# Redesigning a minibinder for a ubiquitin-like domain-containing protein

The target is a ubiquitin-like domain-containing protein from Eumetazoa.

Target sequence: MADEDAEDSTEFEGLSHSEAMSIFRKELSKVMQDPLLVGLPSEPTVEEITAQLALEHGLAIMVNVRQQDKMATILPVVVVQDATVLDLKKAIQRHITLKQTREGGATYISWKYVWRTFWLMFEGQKLSDDHKSLKEYGISSRDEVTFAKRLKRK

Starting binder: MKSRKEEDIVLLKIFSLYLYRKYGIDVSPTVEKLIEKLENGEMSYNEVIIDFLFFFKKIIKIANE

The two are predicted to dock like this:
């Protein structure tokens, strides 16, 4: 009916695309400086922002993945609520690759070698079935998953 | 690493996260619709930005009343 408010349109009336983009960049600058966005990297990827939104809306979980490095680095890996072991493996790969890119590392990782050499482990359980959900292994948000080297005779 | 399209998607999602954290307002349906139109070529980068700016102003006005 009288559903569009002419007063709001007055602020943007007659703006060129260049002028609108200038206003948008100004608003973006304010938003990016707001303390409410603490925890975002300076140049987040689409995947990182999407993951954070999914966490906020209860559509994803965060799995703490402990690396086998000297520092026992913990990677906060985000997956959907009904993620499988395969989904987690893929998310780990993307997380590590992005981390290396940001740190300037040039190390090539054979993920085929990694998954043939290591089990993902949760509370003494091997995550041996790629098609089982993490939930079926009892994994919830903020739980820790580790790597364990596969024994040759098994 | 980033195309123009990827940068716009990131920005829209940052605004979505901001509005949720600051006001508890979930604008994901609107943002996802704009992203879909941008990805399939239905809207240009500039059209998406202008449309979102207008939408953002409305949300802020409502949230501050």
């Amino acid at each position: 009916m009288a559903d569009e408010d002419a007063e709001d349109s007055t602020e943007f009336e007659g703006l060129s695309h260049s002028e609108a983009m200038s206003i948008f960049r100004k608003e973006l600058s304010k938003v990016m400086q707001d303390p409410l966005l603490v925890g975002l990297p300076s140049e987040p990827t689409v995947e990182e922002i999407t993951a954070q939104l999914a966490l906020e809306h209860g559509l994803a979980i965060m799995v703490n993945v402990r690396q086998q490095d000297k520092m026992a680095t913990i990677l906060p890996v985000v997956v959907v609520q009904d993620a499988t072991v395969l989904d987690l493996k893929k998310a780990i790969q993307r997380h590590i690759t992005l981390k290396q890119t940001r740190e300037g590392g040039a190390t090539y990782i054979s993920w085929k070698y990694v998954w043939r050499t290591f089990w993902l482990m949760f509370e003494g359980q091997k995550l041996s079935d790629d098609h089982k959900s993490l939930k079926e292994y009892g994994i919830s948000s903020r739980d820790e998953v580790t790597f364990a080297k596969r024994l040759k005779r098994k | 690493m980033k195309s123009r399209k990827e940068e716009d998607i990131v920005l829209l999602k940052i605004f979505s996260l901001y509005l949720y954290r600051k006001y508890g307002i979930d604008v994901s349906p609107t943002v996802e619709k704009l992203i879909e139109k941008l990805e399939n070529g239905e809207m240009s980068y500039n059209e998406v930005i202008i449309d979102f700016l207008f939408f953002f102003k409305k949300i802020i006005k409502i949230a501050n009343e």

All structures and outcomes here come from computational prediction, and none has been measured in an experiment.

## Step 1: E6D and L17F

Changing the starting binder, our first parent, by E6D and L17F is predicted to be strongly deleterious. In the parent's first helix, Glu6 only grazes target Val46, while Leu17 nestles among target Leu37, Leu40, Gln52, Leu53 and Glu56. A phenyl ring may be too bulky there, but the variant cannot be placed reliably on the target, so its contacts are unknown.

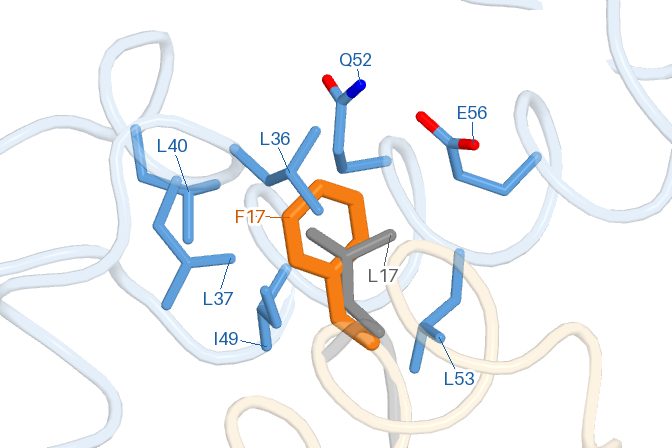
L17F, with the old side chain in gray, the new one in orange and target residues, including Leu37, Leu40 and Leu53, in blue. The close-ups each come from a single predicted structure, whose polar contacts are dashed; the description keeps to bonds found in a majority of the models.

## Step 2: N46T and F54P

N46T and F54P, both in the binder's third helix, are predicted to be deleterious. Thr46 keeps the contact with target His17 and adds a hydrogen bond, and Pro54 meets target Phe12, but binder Ile49 loses target Met21. Proline lacks the backbone NH that a helix relies on, so local distortion is a plausible cause.

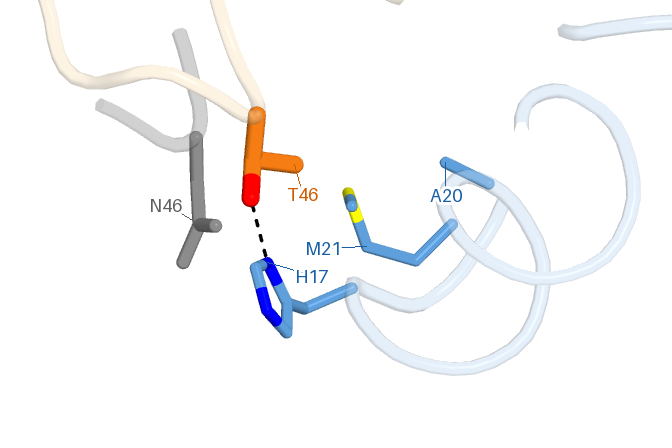
N46T beside target His17, Ala20 and Met21.

## Step 3: Y18W and V27T

The pair Y18W and V27T is predicted to be beneficial, and the variant becomes the parent. Binder Tyr18 rests against target Val31 and Asp34. Tryptophan keeps both, extends to target Leu37 and hydrogen-bonds to that aspartate. Binder position 27, in a loop, has no lasting contact either way. The larger indole ring is the likelier contributor, though the changes are not tested apart.

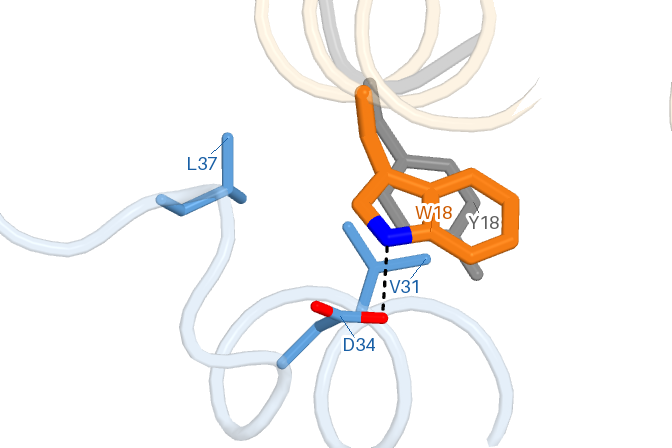
Y18W with target Val31, Asp34 and Leu37.

## Step 4: I9L and Y45E

Together, I9L and Y45E are predicted to be deleterious. Binder position 9 touches target Val46 with either side chain. Binder Tyr45, however, lies against target His17 and Met21, and glutamate gives up that packing. A charged group seems a poor substitute for the ring, and the parent stays.

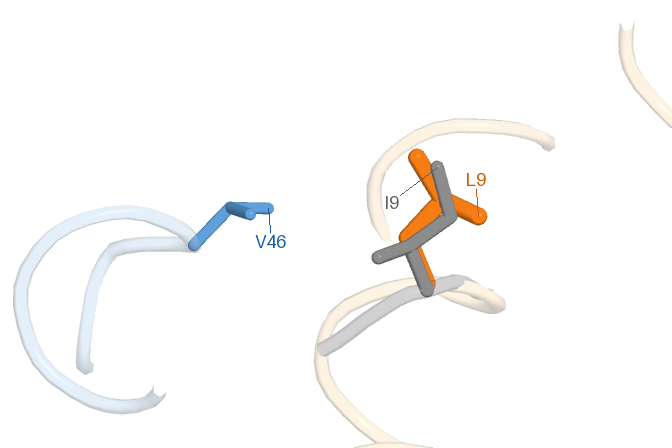
I9L next to target Val46.

## Step 5: K13N and N46Q

The prediction for K13N with N46Q is deleterious. Binder Lys13 stretches along target Ile49 and Leu53 and hydrogen-bonds to target Thr50, whereas the shorter asparagine retains only the isoleucine contact. At binder position 46, glutamine moves a hydrogen bond from the backbone of target His17 to that of Leu15. Lost reach at position 13 may explain the decline.

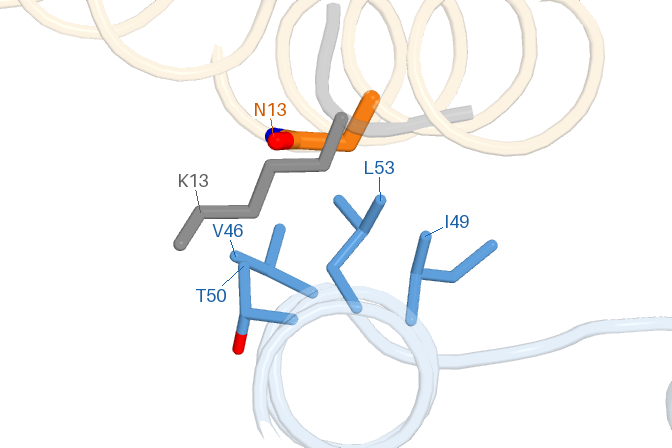
K13N among target Val46, Ile49, Thr50 and Leu53.

## Step 6: I14L and K57R

I14L and K57R are predicted to be strongly deleterious. Binder Leu14 still meets target Met32 and Ile49, and binder Arg57 keeps lysine's contacts while adding a salt bridge to target Glu11. Elsewhere, some contacts form, but binder Leu17 loses target Ile49 and Glu56, and binder Tyr45 loses target Met21. Different branching at position 14 might shift the helix, although the contacts do not explain so large a drop.

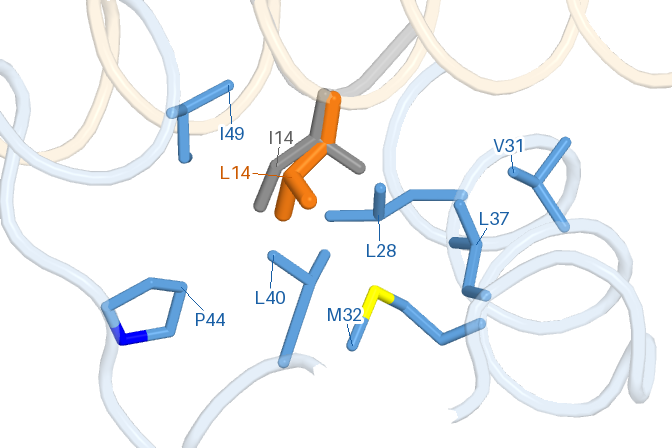
I14L surrounded by target residues including Leu28, Met32 and Ile49.

## Step 7: L17I and I49T

Combining L17I with I49T is predicted to be strongly deleterious. Isoleucine at binder position 17 no longer reaches target Leu37, Leu40 or Glu56. Threonine at binder position 49 trades target Ala20 and Phe24 for Met21. Both changes thin out hydrophobic packing, one through shape and the other through a smaller, polar side chain, so either could be responsible.

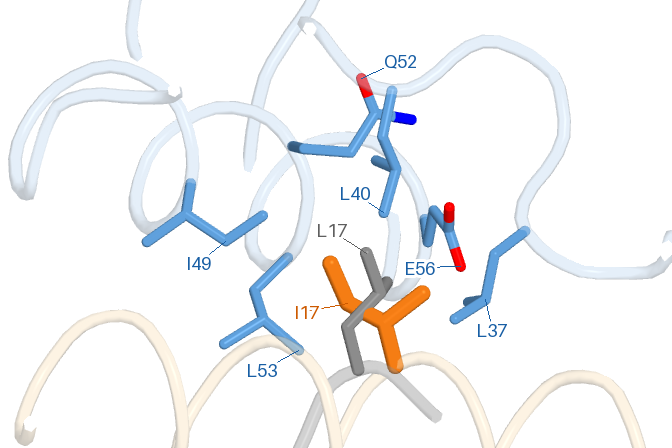
L17I with target Leu37, Leu40, Ile49 and Leu53.

## Step 8: E6K and K22Q

With E6K and K22Q, the predicted effect is strongly deleterious. The parent's Glu6 leans on target Val46, and its Lys22 on target Leu36. The changes reverse a charge near one end of the first helix and remove one at the other. No dependable arrangement of the complex emerges, leaving the cause open.

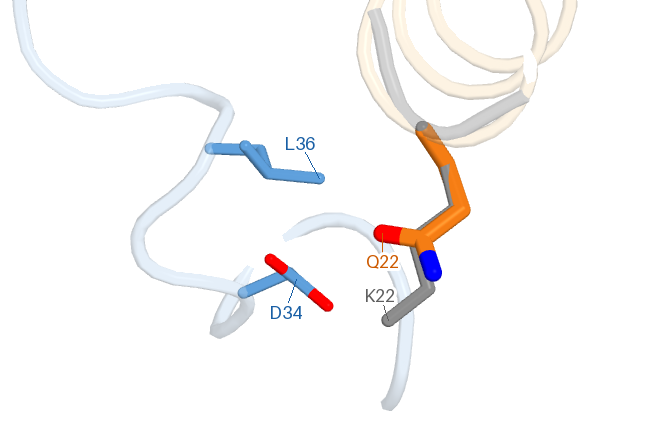
K22Q near target Asp34 and Leu36.

## Step 9: K13Y and I49V

K13Y and I49V are predicted to be beneficial, and both are carried forward. Binder Tyr13 gives up lysine's hydrogen bond and its contact with target Leu53, but covers target Val46, Ile49 and Thr50. Binder Val49 exchanges target Ala20 for Met21 and, unlike threonine, holds on to target Phe24. Binder Arg21 also gains a hydrogen bond to target Gln52. A broad ring and a small hydrophobe plausibly suit these largely nonpolar patches.

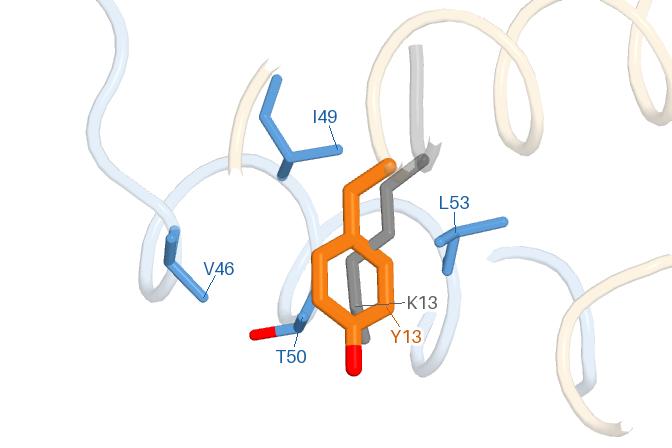
K13Y against target Val46, Ile49, Thr50 and Leu53.

## Step 10: E47Y and D51S

Introducing E47Y and D51S is predicted to be deleterious. Neither binder position engages the target consistently, before or after. Farther away, binder Glu6 loses target Val46, and binder Arg21 loses its hydrogen bond to target Gln52. Removing negative charge from the third helix may act indirectly, but local contacts offer no explanation.

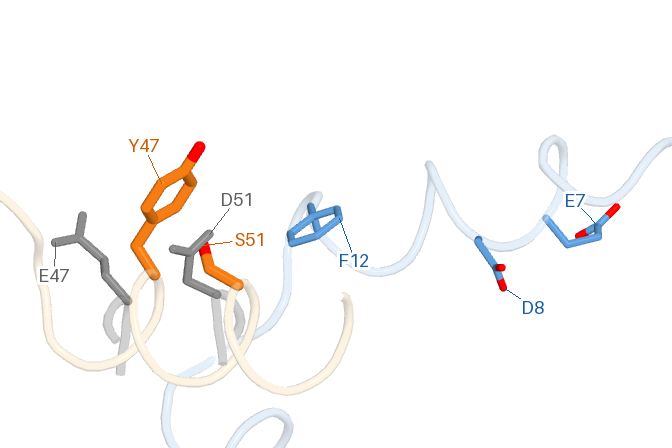
D51S and E47Y with target Glu7, Asp8 and Phe12.

## Step 11: L12W and I14M

L12W plus I14M gives a deleterious prediction. Both keep their partners: binder position 12 touches target Phe24, and position 14 touches target Met32 and Ile49. Binder Asp8 gains a salt bridge to target Arg25, but the losses include binder Val49's contact with target Phe24. Tryptophan may crowd that ring, or flexible methionine may fit less snugly than isoleucine.

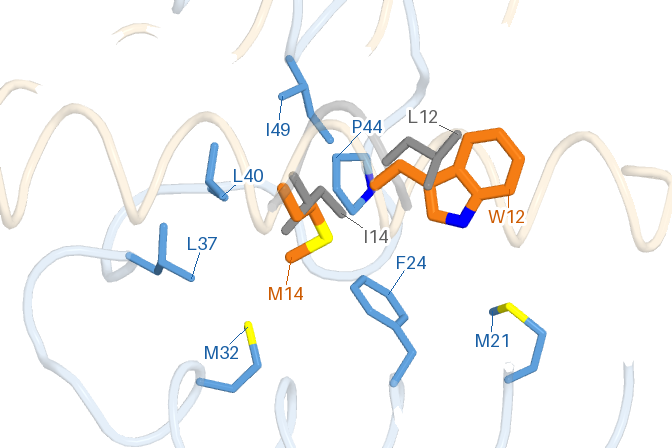
I14M and L12W with target residues including Phe24, Met32 and Ile49.

## Step 12: Y20M and I50V

Y20M and I50V are predicted to be neutral, so the parent is retained. Binder Met20 lies against target Glu56 and His57 as tyrosine does, without the hydrogen bond to the glutamate's backbone. The shorter binder Val50 only brushes target Ala20. Neither weakened interaction appears essential.

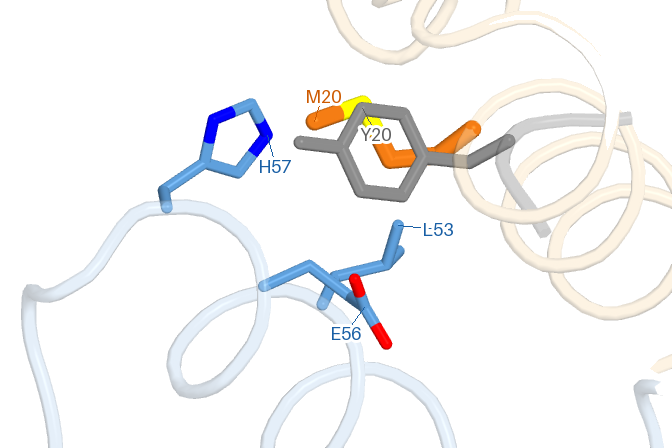
Y20M beside target Leu53, Glu56 and His57.

## Step 13: D8L and L11G

The changes D8L and L11G are predicted to be beneficial and join the parent. Binder Asp8 has no stable partner, whereas Leu8 reaches target Phe24. Glycine, meanwhile, surrenders most of binder Leu11's packing against target Phe24 and Leu28.

Nearby, binder Ile14 picks up target Leu28, binder Arg4 meets target His17, and binder Glu7 forms a salt bridge with target Arg25, while some contacts around target Thr45 and Val46 fade. Glycine usually destabilizes helices, but here moving bulk from position 11 to position 8 may let the helix settle more favorably.

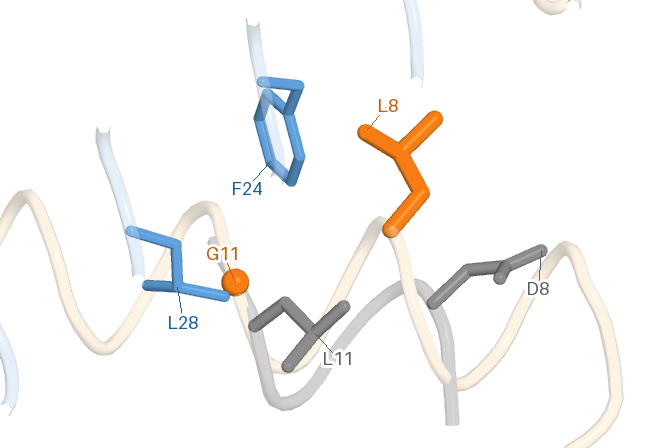
L11G and D8L facing target Phe24 and Leu28.

## Step 14: G11F and I14F

G11F together with I14F is predicted to be strongly deleterious. Binder Phe11 contacts target Phe24 and Leu28, while binder Phe14 loses target Leu28 and gains target Leu37 and Leu40. Elsewhere, binder Arg4 and Ile50 part from target His17 and Phe12, respectively. The rings may wedge the binder out of position, suggesting that added local packing need not improve the overall fit.

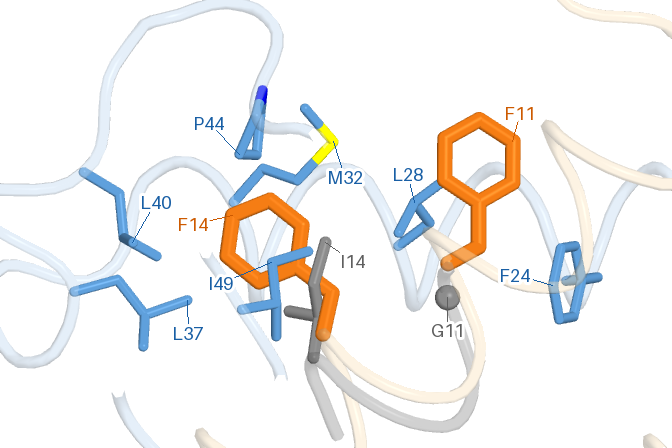
I14F and G11F among target residues including Phe24, Leu28, Met32 and Leu40.

## Step 15: R4E and N46T

For R4E and N46T, the predicted effect is neutral, and neither is kept. Both new side chains stay against target His17 and hydrogen-bond to it, while binder Asn46's bond to the backbone of target Leu15 disappears. Threonine's apparent tolerance here points toward proline as the problem in step 2, although the parent and companion change differ.

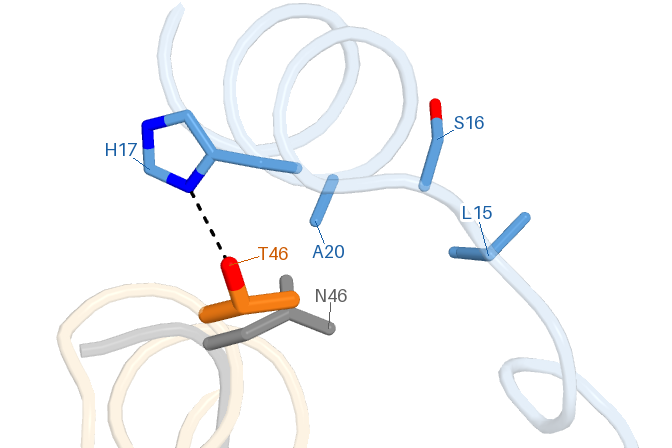
N46T with target Leu15, Ser16, His17 and Ala20.

## Step 16: F54I and F56L

F54I and F56L come out neutral in the prediction, leaving the parent unchanged. Binder Ile54 keeps target Phe12 but lets go of target Asp8 and Ser9. Binder Phe56 only skims target Glu27 and Val31, and leucine makes no persistent contact. These aromatic rings seem replaceable by smaller hydrophobic groups.

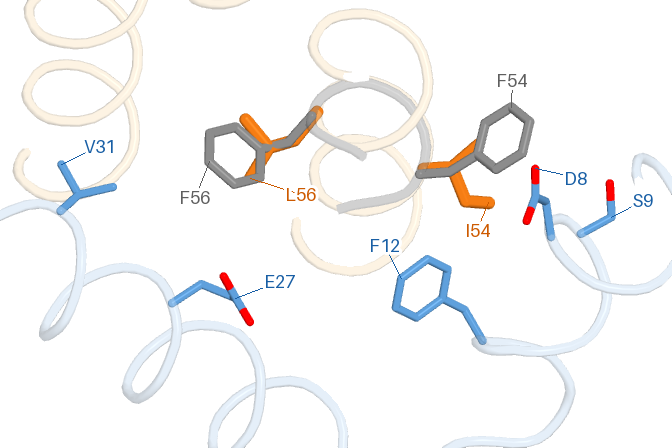
F54I and F56L with target Asp8, Ser9, Phe12, Glu27 and Val31.

## Step 17: R21W and V49K

Pairing R21W with V49K is predicted to be deleterious. Binder Arg21 hydrogen-bonds to target Gln52 and the backbone of target Leu36, and forms a salt bridge with target Glu56. Tryptophan packs in the same area, but its only polar link is a hydrogen bond to that glutamate. Binder Lys49 loses target Ala20 and brings a charge beside target Met21 and Phe24. Either the reduced polar network or that charge could be costly.

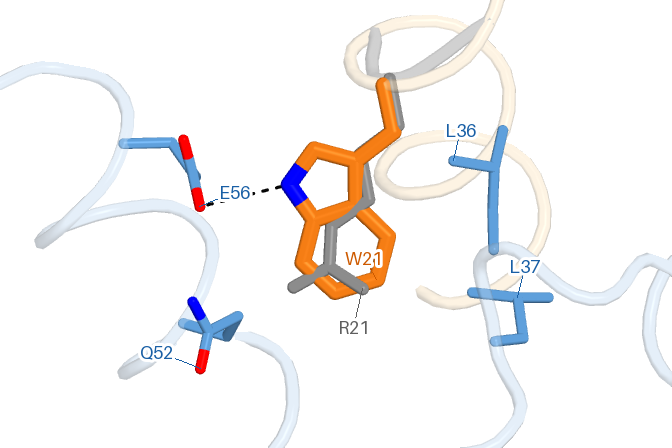
R21W among target Leu36, Leu37, Gln52 and Glu56.

## Step 18: K2E and S16A

K2E and S16A are predicted to be neutral and are not adopted. In the binder's opening loop, Glu2 loses lysine's hydrogen bond to the backbone of target Pro44. Binder position 16 remains at the fringe of target Leu53. Both positions appear peripheral.

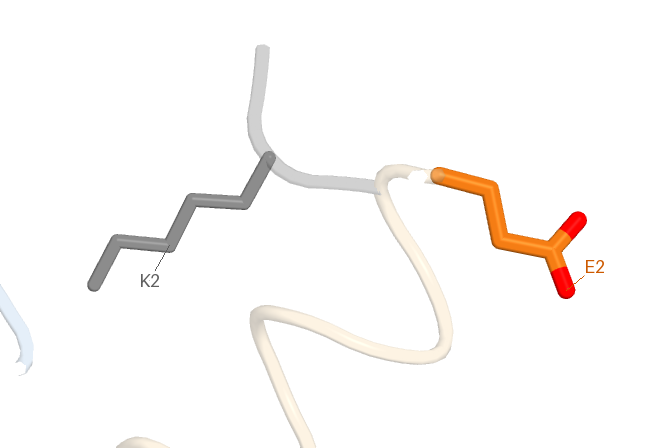
K2E, with the old binder laid onto the new pose and no target residue close enough to draw.

## The resulting design: D8L, L11G, K13Y, Y18W, V27T and I49V

The best design is the parent from step 13, which also carries the changes from steps 3 and 9. It is predicted to be far better than the start, and its interface is modelled with confidence.

Final sequence: MKSRKEELIVGLYIFSLWLYRKYGIDTSPTVEKLIEKLENGEMSYNEVVIDFLFFFKKIIKIANE

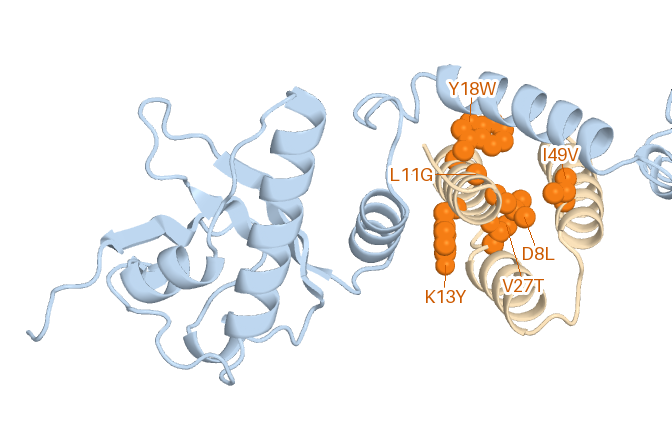
The whole final complex, with the target in pale blue, the binder in pale orange and side chains that differ from the start as orange spheres.

## What this target wants from a binder

The predictions favor a closely fitted hydrophobic face on the binder's first helix. Ile14, Phe15 and Leu17 form its center, covering a target surface that includes Leu28, Met32, Leu37, Leu40 and Ile49. They also favor large aromatics alongside, at binder positions 13 and 18, and an arginine at 21 to engage target Gln52 and Glu56.

Around target Phe24, the preferred design gathers binder Leu8, Leu12, Phe15, Val49, Phe52 and Leu53, with glycine leaving room at 11. Its third helix also covers target Phe12 with hydrophobic side chains and offers a small polar residue, at 46, to target His17. Binder positions 2, 4, 16, 20, 50, 54 and 56 appear to allow some variation.

Since changes come in pairs, lessons about single positions remain inferences. With that caution, the predictions argue against reshaping binder Ile14 or Leu17, even conservatively, and against a bulky ring at 11, a short polar residue at 13, a polar or charged residue at 49, or proline within the third helix.